# Fitting an antibody to a HipA N-terminal domain protein

An aspartate sits in a helical stretch of the target, a negative charge among proline, isoleucine and methionine neighbours. The target is a HipA N-terminal subdomain 1 domain-containing protein from an unclassified Frigoribacterium, and the binder is an antibody Fv.

Target sequence: MSADLFGTFTNVRPRYARDSSGHVTAYDVERDGVVLGRLWWDSTVDAASYVPSPSQGDIAMNVGMGWMRRLSDAKARGLPVQEAVAELLLPGAVPKHFGALAPGSRREFTSPDEVRIF

Starting design: VH: QVQLVQSGAEVKKPGASVKVSCKASGYTFDESIVNWVRQATGQGLEWMGGMNLVEGSTGYAQKFQGRVTMTTNTAISTAYMELSSLRSEDTAVYYCVRNGLILSGPKVTQLIAPWGQGTLVTVSS VL: QSVLTQPPSASGTPGQRVTISCSGSSSIIGNSYVSWYQQLPGTAPKLLIYSNNKRPSGVPDRFSGSKSGTSASLAIGGLQSEDEADYYCAARDFSIPIVRVFGGGTRLTVL

This is the structural model for those sequences.
């Protein structure tokens, strides 16, 4: 649906793939005690993305753009996705205003579609 | 408080181009997107395209493919929309709208769809 | 042709509650945050509702929004004469934040 709206779409920054082989691992992104979304990855195809919680609205999307930028920065450095996520999990890895990956929230899903179900 | 201030009204002849600016103030830097939306007199709001300044992506609505160019000058917090090969039906008010996070200071501040004041572009012979 | 369908007009009398609908597909509405804008004559649109049902500071609580399945709704309670305006729904795609799809607009008349 969204692709039908564009005549031209360009992206000048490196990105991990946004499709997976099926199974993905994810962490919750939390800020101020609230789960805003999930950052998921699949190391077998070097894929990662962020999924905002549908109920959290614009803050979840806005914060997610910051997480996607950090993933893009890691890709530009040549990191495999699992190493990018490991860096982002470290305390102080991102400014507090993006929240943090909640270490205890690590979870496997059978597909990226299941990550969207909060 | 963030303000989006657009350039002044323009009168153009068919076939010309127009470049509208949108300057954001009230912050030192941000991670945001910029959208451009227009409205012909008595008509609805029409999305023209946008830029995601965080990811470095740009998308133009299919209707404006080949005629629209959106750019930024981040040093002065200004976005631009240029529309070429103008026709009388391009007469409209052109708006910029932003969303995102303001990253200066200790707390996150959000840009939740502030709109510029609008720029009237009149295309007439 | 709008991807989001709104009634072209609505009306009510002062004090009444008016509801304006915004219909789309589940692939659009279900994959988007819905917002609502008020546009008074001669002015830029003003955000009334974002993230489906949240009000920005300064918007009275008589404005409320909801989203369900393939539709979203703006409700205006305690209708006042200054509520006479054009109202637009918009959907902001979860995956591609620059995408913003507008409804065709609803002209609300306060009788």
């Amino acid at each position: 649906m969204s692709a039908d709206l564009f005549g031209t779409f360009t992206n000048v920054r490196p990105r991990y793939a946004r499709d997976s082989s099926g199974h993905v691992t994810a962490y919750d992104v939390e800020r101020d005690g609230v789960v805003l979304g999930r950052l998921w990855w699949d190391s077998t195809v070097d894929a990662a993305s962020y999924v905002p919680s549908p109920s959290q609205g614009d803050i979840a999307m806005n914060v997610g753009m910051g997480w996607m930028r950090r993933l893009s920065d890691a890709k530009a450095r040549g990191l495999p996705v699992q190493e990018a996520v490991a860096e982002l999990l470290l305390p102080g890895a991102v400014p507090k205003h993006f929240g943090a990956l909640a270490p205890g929230s690590r979870r496997e899903f059978t597909s990226p579609d299941e990550v969207r179900i909060f | 408080q963030v303000q989006l201030v657009q350039s002044g009204a323009e009168v153009k002849k068919p076939g010309a181009s127009v470049k509208v600016s949108c300057k954001a103030s009230g912050y030192t830097f941000d991670e945001s997107i910029v959208n451009w939306v227009r409205q012909a007199t008595g008509q609805g709001l029409e999305w023209m395209g946008g830029m995601n300044l965080v990811e470095g992506s740009t998308g133009y609505a299919q209707k404006f493919q080949g005629r629209v160019t959106m750019t930024t000058n981040t040093a002065i917090s200004t976005a631009y929309m240029e529309l070429s090969s103008l026709r009388s039906e391009d007469t409209a008010v052109y708006y910029c709208v932003r969303n995102g996070l303001i990253l200066s200071g200790p707390k996150v501040t959000q840009l939740i769809a502030p709109w510029g004041q609008g720029t009237l572009v009149t295309v007439s012979s | 042709q709008s991807v989001l369908t709104q009634p072209p007009s609505a009306s009510g009398t002062p004090g009444q509650r008016v509801t304006i609908s915004c219909s789309g597909s589940s692939s659009i509405i279900g994959n988007s945050y819905v917002s609502w804008y008020q546009q008074l004559p001669g002015t830029a649109p003003k955000l009334l509702i974002y993230s489906n049902n949240k009000r920005p500071s300064g918007v009275p609580d008589r404005f409320s929004g909801s989203k369900s399945g393939t539709s979203a709704s703006l409700a205006i309670g305690g209708l006042q004469s200054e509520d006479e305006a054009d109202y637009y729904c918009a959907a902001r795609d979860f995956s591609i934040p620059i995408v913003r799809v507008f409804g065709g607009g609803t002209r609300l008349t306060v009788l």

All structures and outcomes here are computed predictions, unconfirmed by experiment. H: and L: mark the antibody's heavy and light chains, each numbered sequentially, while target residues have no prefix. Each step mutates the working design, the best found so far.

## Step 1

H:Gly59 brushes Phe6, Thr8 and Phe9, and L:Ser95 grazes Arg18. L:Tyr33 lies against Pro54, Gly57 and Met61 and hydrogen-bonds to the backbone of Ser53 and Gly57. What is the net effect of H:Gly59Asn, L:Tyr33Arg and L:Ser95Asn?

A large loss in binding is predicted, and no reliable pose emerges. A flexible, charged arginine may be a poor substitute for a ring on this largely nonpolar patch.

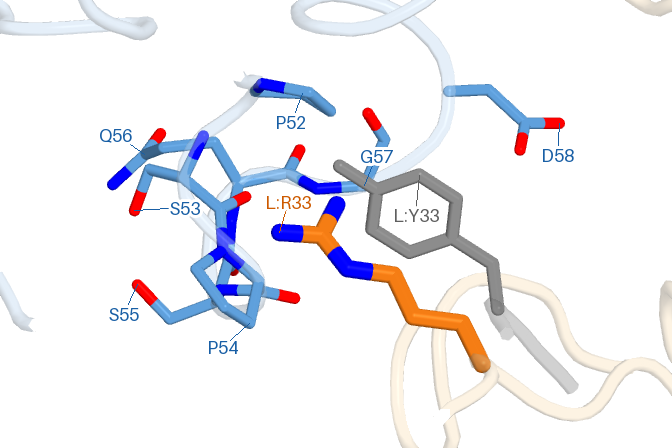
L:Tyr33Arg laid onto the earlier pose near Pro54 and Gly57, with the old side chain gray, the new one orange and target residues blue. Dashes in these pictures mark polar contacts in a single prediction; only those that persist from model to model count as bonds in the text.

## Step 2

H:Gly100 skims Asn62 and Met65, L:Tyr33 covers the Pro54 patch, and L:Ile96 meets Phe6. L:Ser51 rests on Gly57 and hydrogen-bonds to the Asp58 backbone. How does a variant with H:Gly100Ser, L:Tyr33Leu, L:Ser51Leu and L:Ile96Val compare with the working design?

It probably underperforms by a wide margin. It cannot be placed with confidence, so contacts offer no explanation, though neither leucine can supply a hydroxyl's hydrogen bonds.

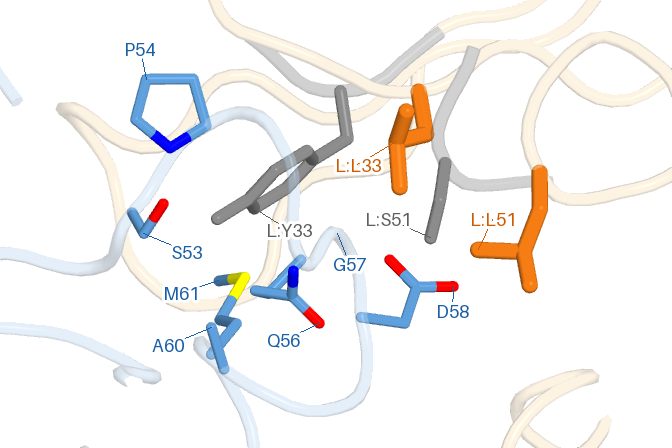
L:Tyr33Leu and L:Ser51Leu beside Pro54, Gly57, Asp58 and Met61.

## Step 3

H:Gly56 shares a backbone hydrogen bond with Val12, H:Leu103 leans on His97, and L:Tyr33 still bonds to Ser53 and Gly57. Would H:Gly56Leu, H:Leu103Val and L:Tyr33Phe be worth keeping?

Yes, predicted binding improves, and all three enter the working design. H:Leu56 trades the backbone bond for packing against Arg13 and Arg69, while H:Val103 only grazes His97. L:Phe33 covers Pro54, Gly57, Asp58 and Met61. The added packing may outweigh the lost polar contacts, which include the H:Glu55 salt bridge to Arg18, but no single mutation can take the credit.

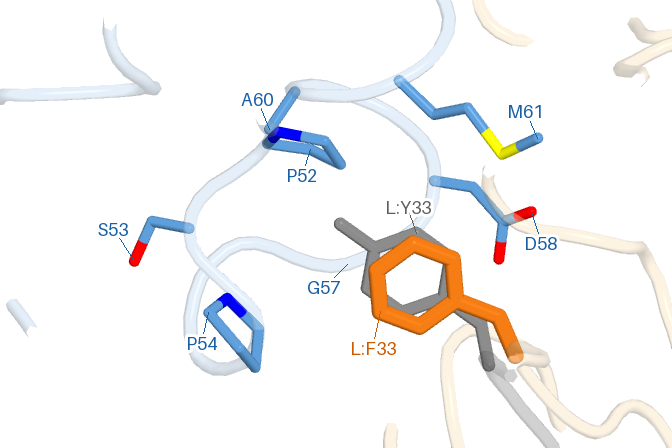
L:Tyr33Phe with Pro54, Gly57, Asp58 and Met61.

## Step 4

H:Ser57 lightly touches Thr10 and Asn11, H:Gly59 brushes Phe9, and L:Asp93 rests on Met1. L:Ser51 now hydrogen-bonds to both the backbone and side chain of Asp58. What is the net effect of H:Ser57Thr, H:Gly59Ile, L:Ser51Arg and L:Asp93Trp?

Computed binding falls steeply, with no dependable pose. Arginine might seem a natural partner for Asp58, but it may not fit where serine does. The other mutations also add bulk and could crowd the interface.

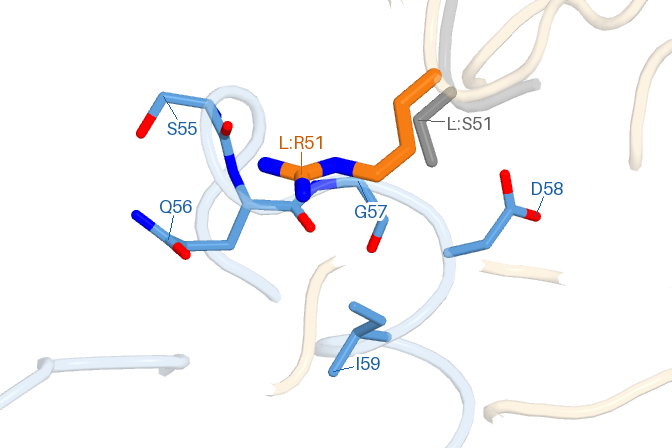
L:Ser51Arg laid onto the earlier pose beside Gly57, Asp58 and Ile59.

## Step 5

H:Asp30 and H:Gly105 make no lasting target contact. In the current pose, L:Phe94 grazes Met61 and L:Ile96 sits against Phe9. How do H:Asp30Thr, H:Gly105Ser, L:Phe94Trp and L:Ile96Asn affect the binder?

The variant probably outperforms the working design, and so replaces it. L:Trp94 lies on Pro54, L:Asn96 only skims Phe9, and the H:Leu101 backbone gains a hydrogen bond to Asn62. The two new heavy-chain residues stay off the target. The larger ring's reach to proline is a plausible cause, though it is not tested alone.

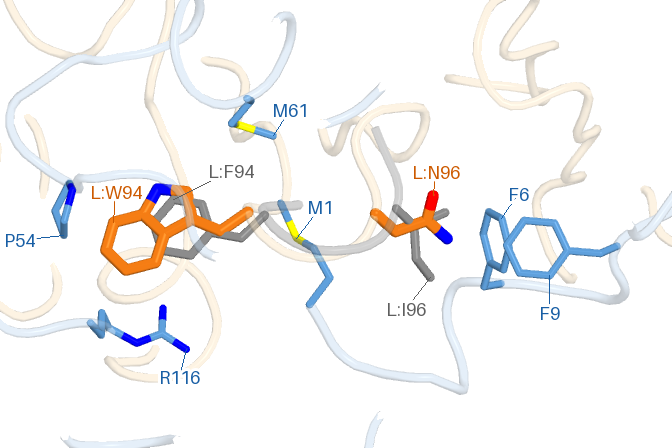
L:Phe94Trp and L:Ile96Asn among Phe6, Phe9, Pro54 and Met61.

## Step 6

H:Glu31 touches and hydrogen-bonds to His97, while H:Thr109 has no regular partner. L:Ala91 brushes Met1, and L:Pro97 nestles against Met61 and Met65. Would H:Glu31Pro, H:Thr109Ile, L:Ala91Gly and L:Pro97Leu be worth adopting?

No, predicted binding declines sharply. L:Leu97 retains both methionines, but the other new residues hold no contact, and H:Glu55 leaves Met65 and Met68. Losing the His97 bond may matter, and adding or removing a rigid proline could reshape either loop.

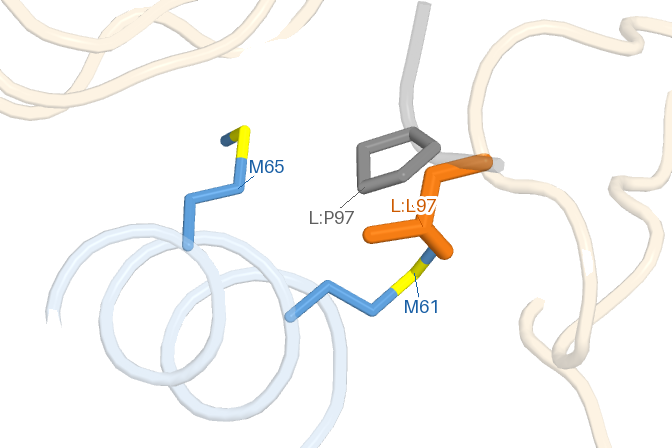
L:Pro97Leu beside Met61 and Met65.

## Step 7

H:Thr58 pairs backbones with Thr10, and H:Ile102 contacts Asn62, Val63, His97 and Phe98. L:Phe33 covers the Pro54 patch, and L:Asn96 skims Phe9. What is the net effect of H:Thr58Ile, H:Ile102Val, L:Phe33Tyr and L:Asn96Ile?

A large loss in binding is expected. Both heavy-chain positions keep their partners, and L:Ile96 meets Phe6 and Phe9. L:Tyr33 regains its Ser53 bond but gives up packing against Pro54 and Asp58. That fits a preference for phenylalanine, although these modest changes hardly explain the size of the loss.

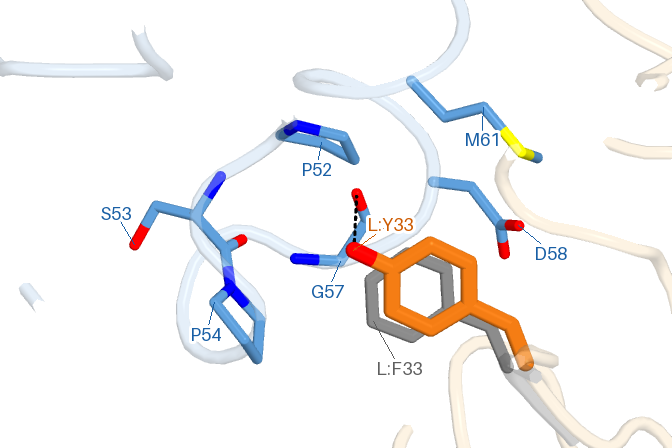
L:Phe33Tyr near Ser53, Pro54, Gly57 and Met61.

## Step 8

Neither H:Gln110 nor L:Asn52 currently holds a target contact. L:Trp94 lies on Pro54, and L:Asn96 grazes Phe9. How does a variant with H:Gln110Lys, L:Asn52Asp, L:Trp94Ile and L:Asn96Leu measure up?

It probably falls far short of the working design, and its pose is uncertain. Removing the ring from Pro54 could contribute, as could either new charge.

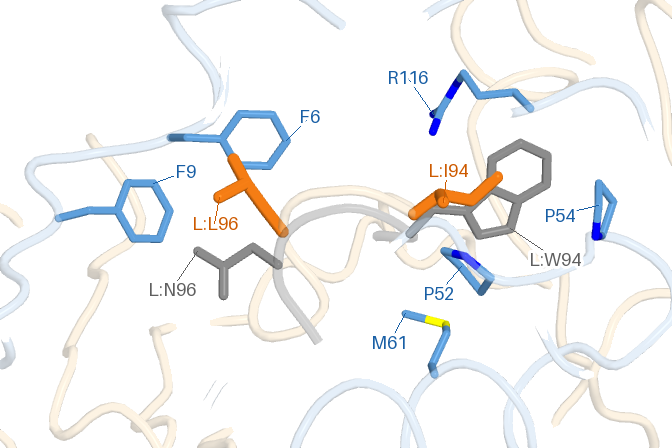
L:Trp94Ile and L:Asn96Leu with Phe6, Phe9, Pro54 and Met61.

## Step 9

H:Ile33 presses against Met65, while L:Asn31 just reaches Arg116. Would H:Ile33Ala and L:Asn31Gln be worth keeping?

No, modelled binding drops greatly. L:Gln31 keeps the same faint contact, but H:Ala33 no longer reaches Met65. Hydrogen bonds from H:Glu31 to His97 and from H:Tyr60 to Gly7 also vanish. The likelier cause is the shortened side chain, which may leave a gap beside the methionine.

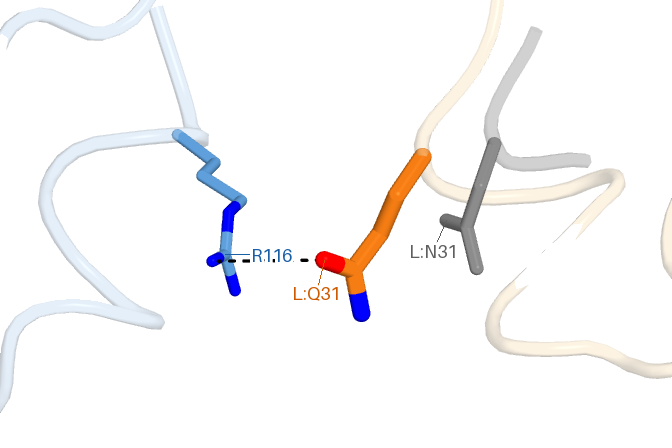
L:Asn31Gln near Arg116.

## Step 10

H:Gly100 sits at the edge of Asn62 and Met65, and L:Trp94 covers Pro54. What is the net effect of H:Gly100Ile and L:Trp94Pro?

The prediction is a large loss in binding. H:Ile100 meets Asp58 and its backbone bonds to Asn62, while H:Leu101 loses its own bond to that residue. L:Pro94 touches Met61 instead of Pro54. The new contacts may not repay the loss of the broad ring and of glycine's flexibility.

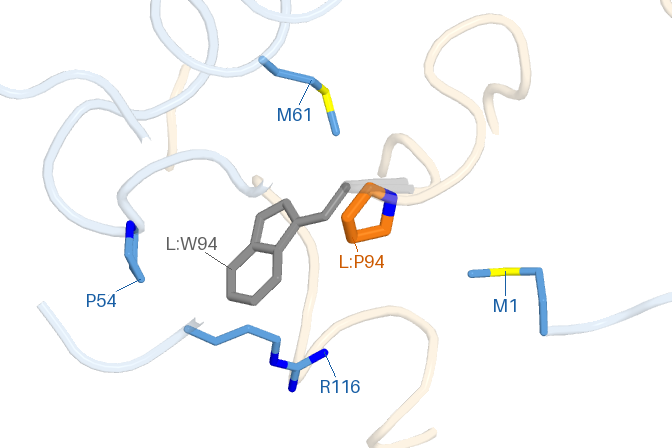
L:Trp94Pro with Pro54 and Met61.

## Step 11

H:Val54 rests on Met65, with its backbone hydrogen-bonded to Arg69. H:Leu56 lies against Arg13 and Arg69. How do H:Val54Arg and H:Leu56Tyr affect the binder?

It probably does much worse than the working design, and no trustworthy pose is found. A new positive charge near two target arginines could be repelled, and tyrosine may be too bulky for its place.

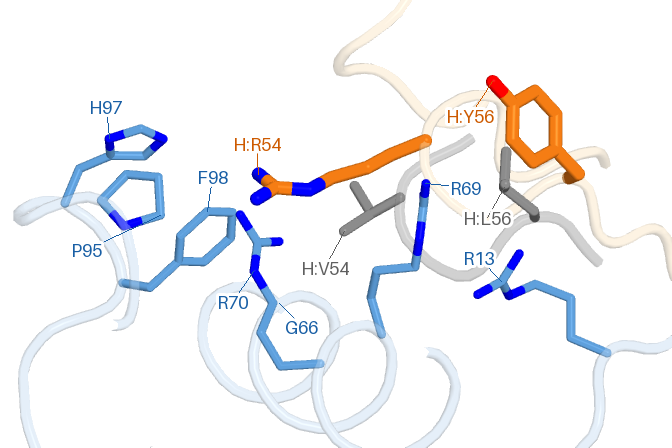
H:Val54Arg and H:Leu56Tyr laid onto the earlier pose near Arg13, Arg69 and Phe98.

## Step 12

H:Leu101 bonds through its backbone to Asn62, and L:Ser51 sits on Gly57 while hydrogen-bonding to Asp58. Would H:Leu101Tyr and L:Ser51His be worth adopting?

No, binding is predicted to weaken severely. H:Tyr101 preserves the backbone bond, but L:His51 merely brushes Asp58 and Ile59, and L:Phe33 loses Asp58 too. This suggests that histidine cannot reproduce serine's close polar fit.

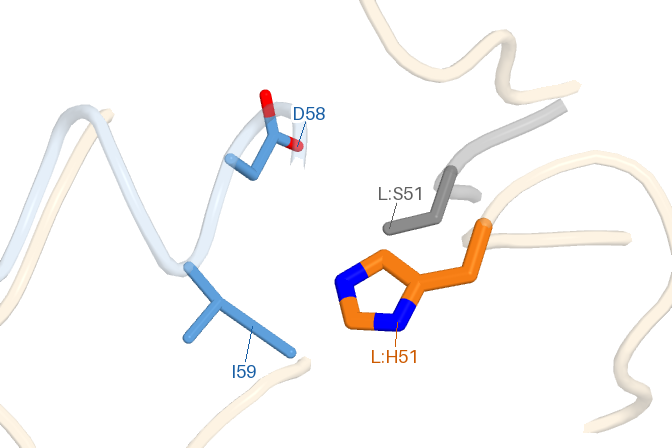
L:Ser51His beside Asp58 and Ile59, with the old binder laid onto the new pose.

## Step 13

H:Leu56 contacts Arg13 and Arg69, while the framework residue L:Tyr50 only grazes Asp58. What is the net effect of H:Leu56Val and L:Tyr50Thr?

A gain in binding is predicted, and both mutations are carried forward. H:Val56 settles against Val12 and Arg13, and L:Thr50 hydrogen-bonds to Asp58. Phe6 gains a backbone bond with H:Gln62 and contact with L:Val3, although H:Tyr60 releases Gly7. Threonine's shorter reach may position its hydroxyl better, and valine may suit the nonpolar Val12. Either or both could account for the gain.

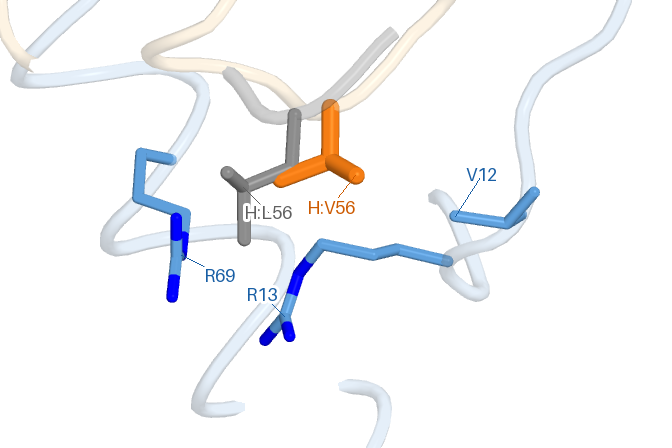
H:Leu56Val with Val12, Arg13 and Arg69.

## Step 14

H:Val56 touches Val12 and Arg13, L:Asp93 meets Met1, and L:Asn96 now lies against Ala3 and Phe9. How does a variant with H:Val56Trp, L:Asp93Ser and L:Asn96Ser compare?

It probably trails the working design by a long way. H:Trp56 retains only Arg13, L:Ser93 just grazes Met61, and L:Ser96 loses touch with the target. The recently gained Phe6 contacts disappear too. Tryptophan may be too large, and the serines too small, to hold the target's N-terminal segment.

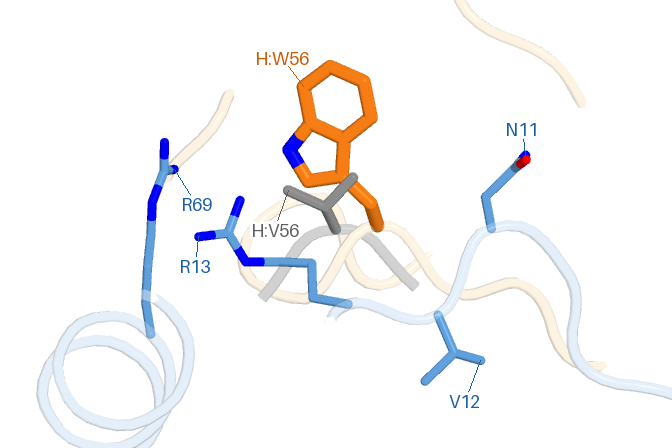
H:Val56Trp near Asn11, Val12, Arg13 and Arg69.

## Step 15

H:Ile102 lies against Val63, His97 and Phe98. L:Phe33 and L:Ser51 both engage Gly57 and Asp58, while L:Ala91 has no stable contact. Would H:Ile102Tyr, L:Phe33Tyr, L:Ser51Gly and L:Ala91Ile be worth keeping?

No, computed binding declines heavily. H:Tyr102 leaves its patch and only skims Ile59 and Asn62, and L:Gly51 loses the target. L:Tyr33 again bonds to Ser53 but lets go of Asp58, while L:Ile91 reaches Met1. The losses around Asp58 and Phe98 plausibly outweigh these additions.

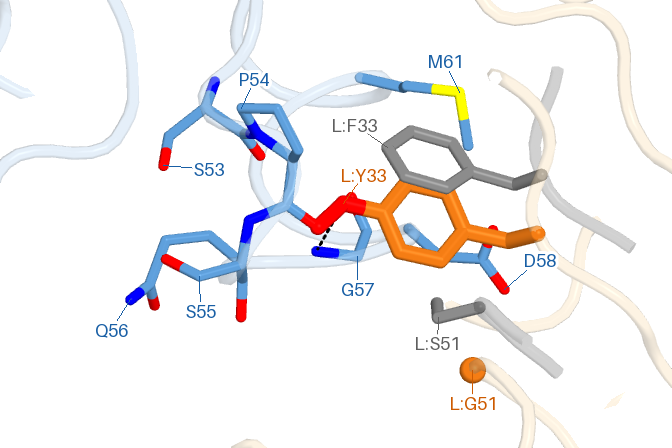
L:Phe33Tyr and L:Ser51Gly beside Ser53, Pro54, Gly57 and Asp58.

## Step 16

H:Ile33 rests against Met65, and H:Pro106 lightly touches Ile59. What is the net effect of H:Ile33Tyr and H:Pro106Gly?

A large loss in binding is expected. H:Tyr33 still meets Met65, but H:Gly106 holds no contact. The loop carrying it gains packing on Asn62, Val63 and His97, while hydrogen bonds from H:Tyr60 to Thr8 and H:Leu101 to Asn62 break. A bulkier ring or a looser loop may shift the heavy chain's seating.

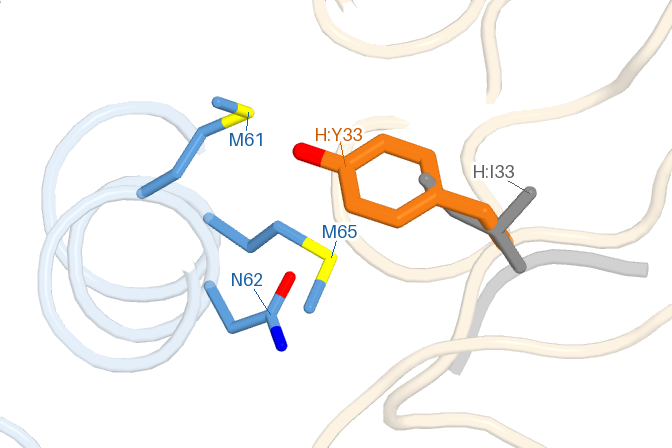
H:Ile33Tyr with Met61, Asn62 and Met65.

## The resulting design

The best design comes from step 13 and is predicted to bind far better than the start. It carries H:Asp30Thr, H:Gly56Val, H:Leu103Val, H:Gly105Ser, L:Tyr33Phe, L:Tyr50Thr, L:Phe94Trp and L:Ile96Asn.

Final sequence: VH: QVQLVQSGAEVKKPGASVKVSCKASGYTFTESIVNWVRQATGQGLEWMGGMNLVEVSTGYAQKFQGRVTMTTNTAISTAYMELSSLRSEDTAVYYCVRNGLIVSSPKVTQLIAPWGQGTLVTVSS VL: QSVLTQPPSASGTPGQRVTISCSGSSSIIGNSFVSWYQQLPGTAPKLLITSNNKRPSGVPDRFSGSKSGTSASLAIGGLQSEDEADYYCAARDWSNPIVRVFGGGTRLTVL

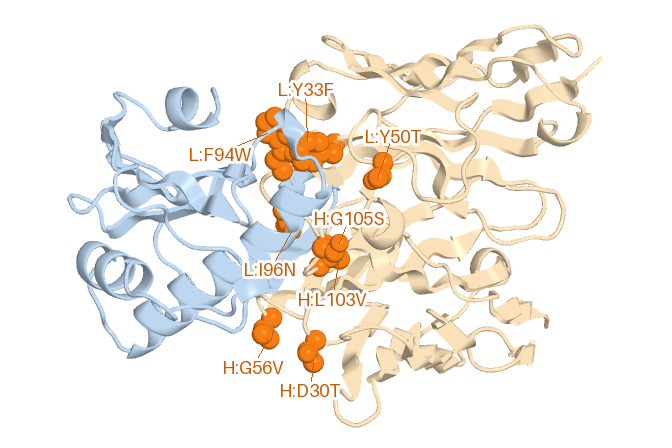
The whole final complex, with the target pale blue, the binder pale orange and side chains that differ from the start as orange spheres.

## What this target wants

Every step combines mutations, so preferences at single positions are inferences. Around Asp58, the predictions favor small hydroxyl side chains, L:Thr50 and L:Ser51, alongside the salt bridge from L:Arg92. On the neighbouring Pro54 patch they favor the aromatic rings of L:Phe33 and L:Trp94.

On the heavy chain they favor branched, nonpolar side chains of moderate size: H:Ile33 and H:Val54 at Met65, H:Val56 at Val12 and Arg13, and H:Ile102 at Val63, His97 and Phe98. The best model also keeps H:Glu31 bonded to His97, with backbone bonds from H:Thr58, H:Tyr60 and H:Gln62 to Thr10, Thr8 and Phe6, and from H:Leu101 to Asn62.

The predictions disfavor variants that replace L:Ser51 with glycine or something bulky, strip the ring from light-chain position 33 or 94, or restore the hydroxyl to L:Phe33. They also disfavor those that put an aromatic ring in place of H:Val56 or greatly change the size of H:Ile33.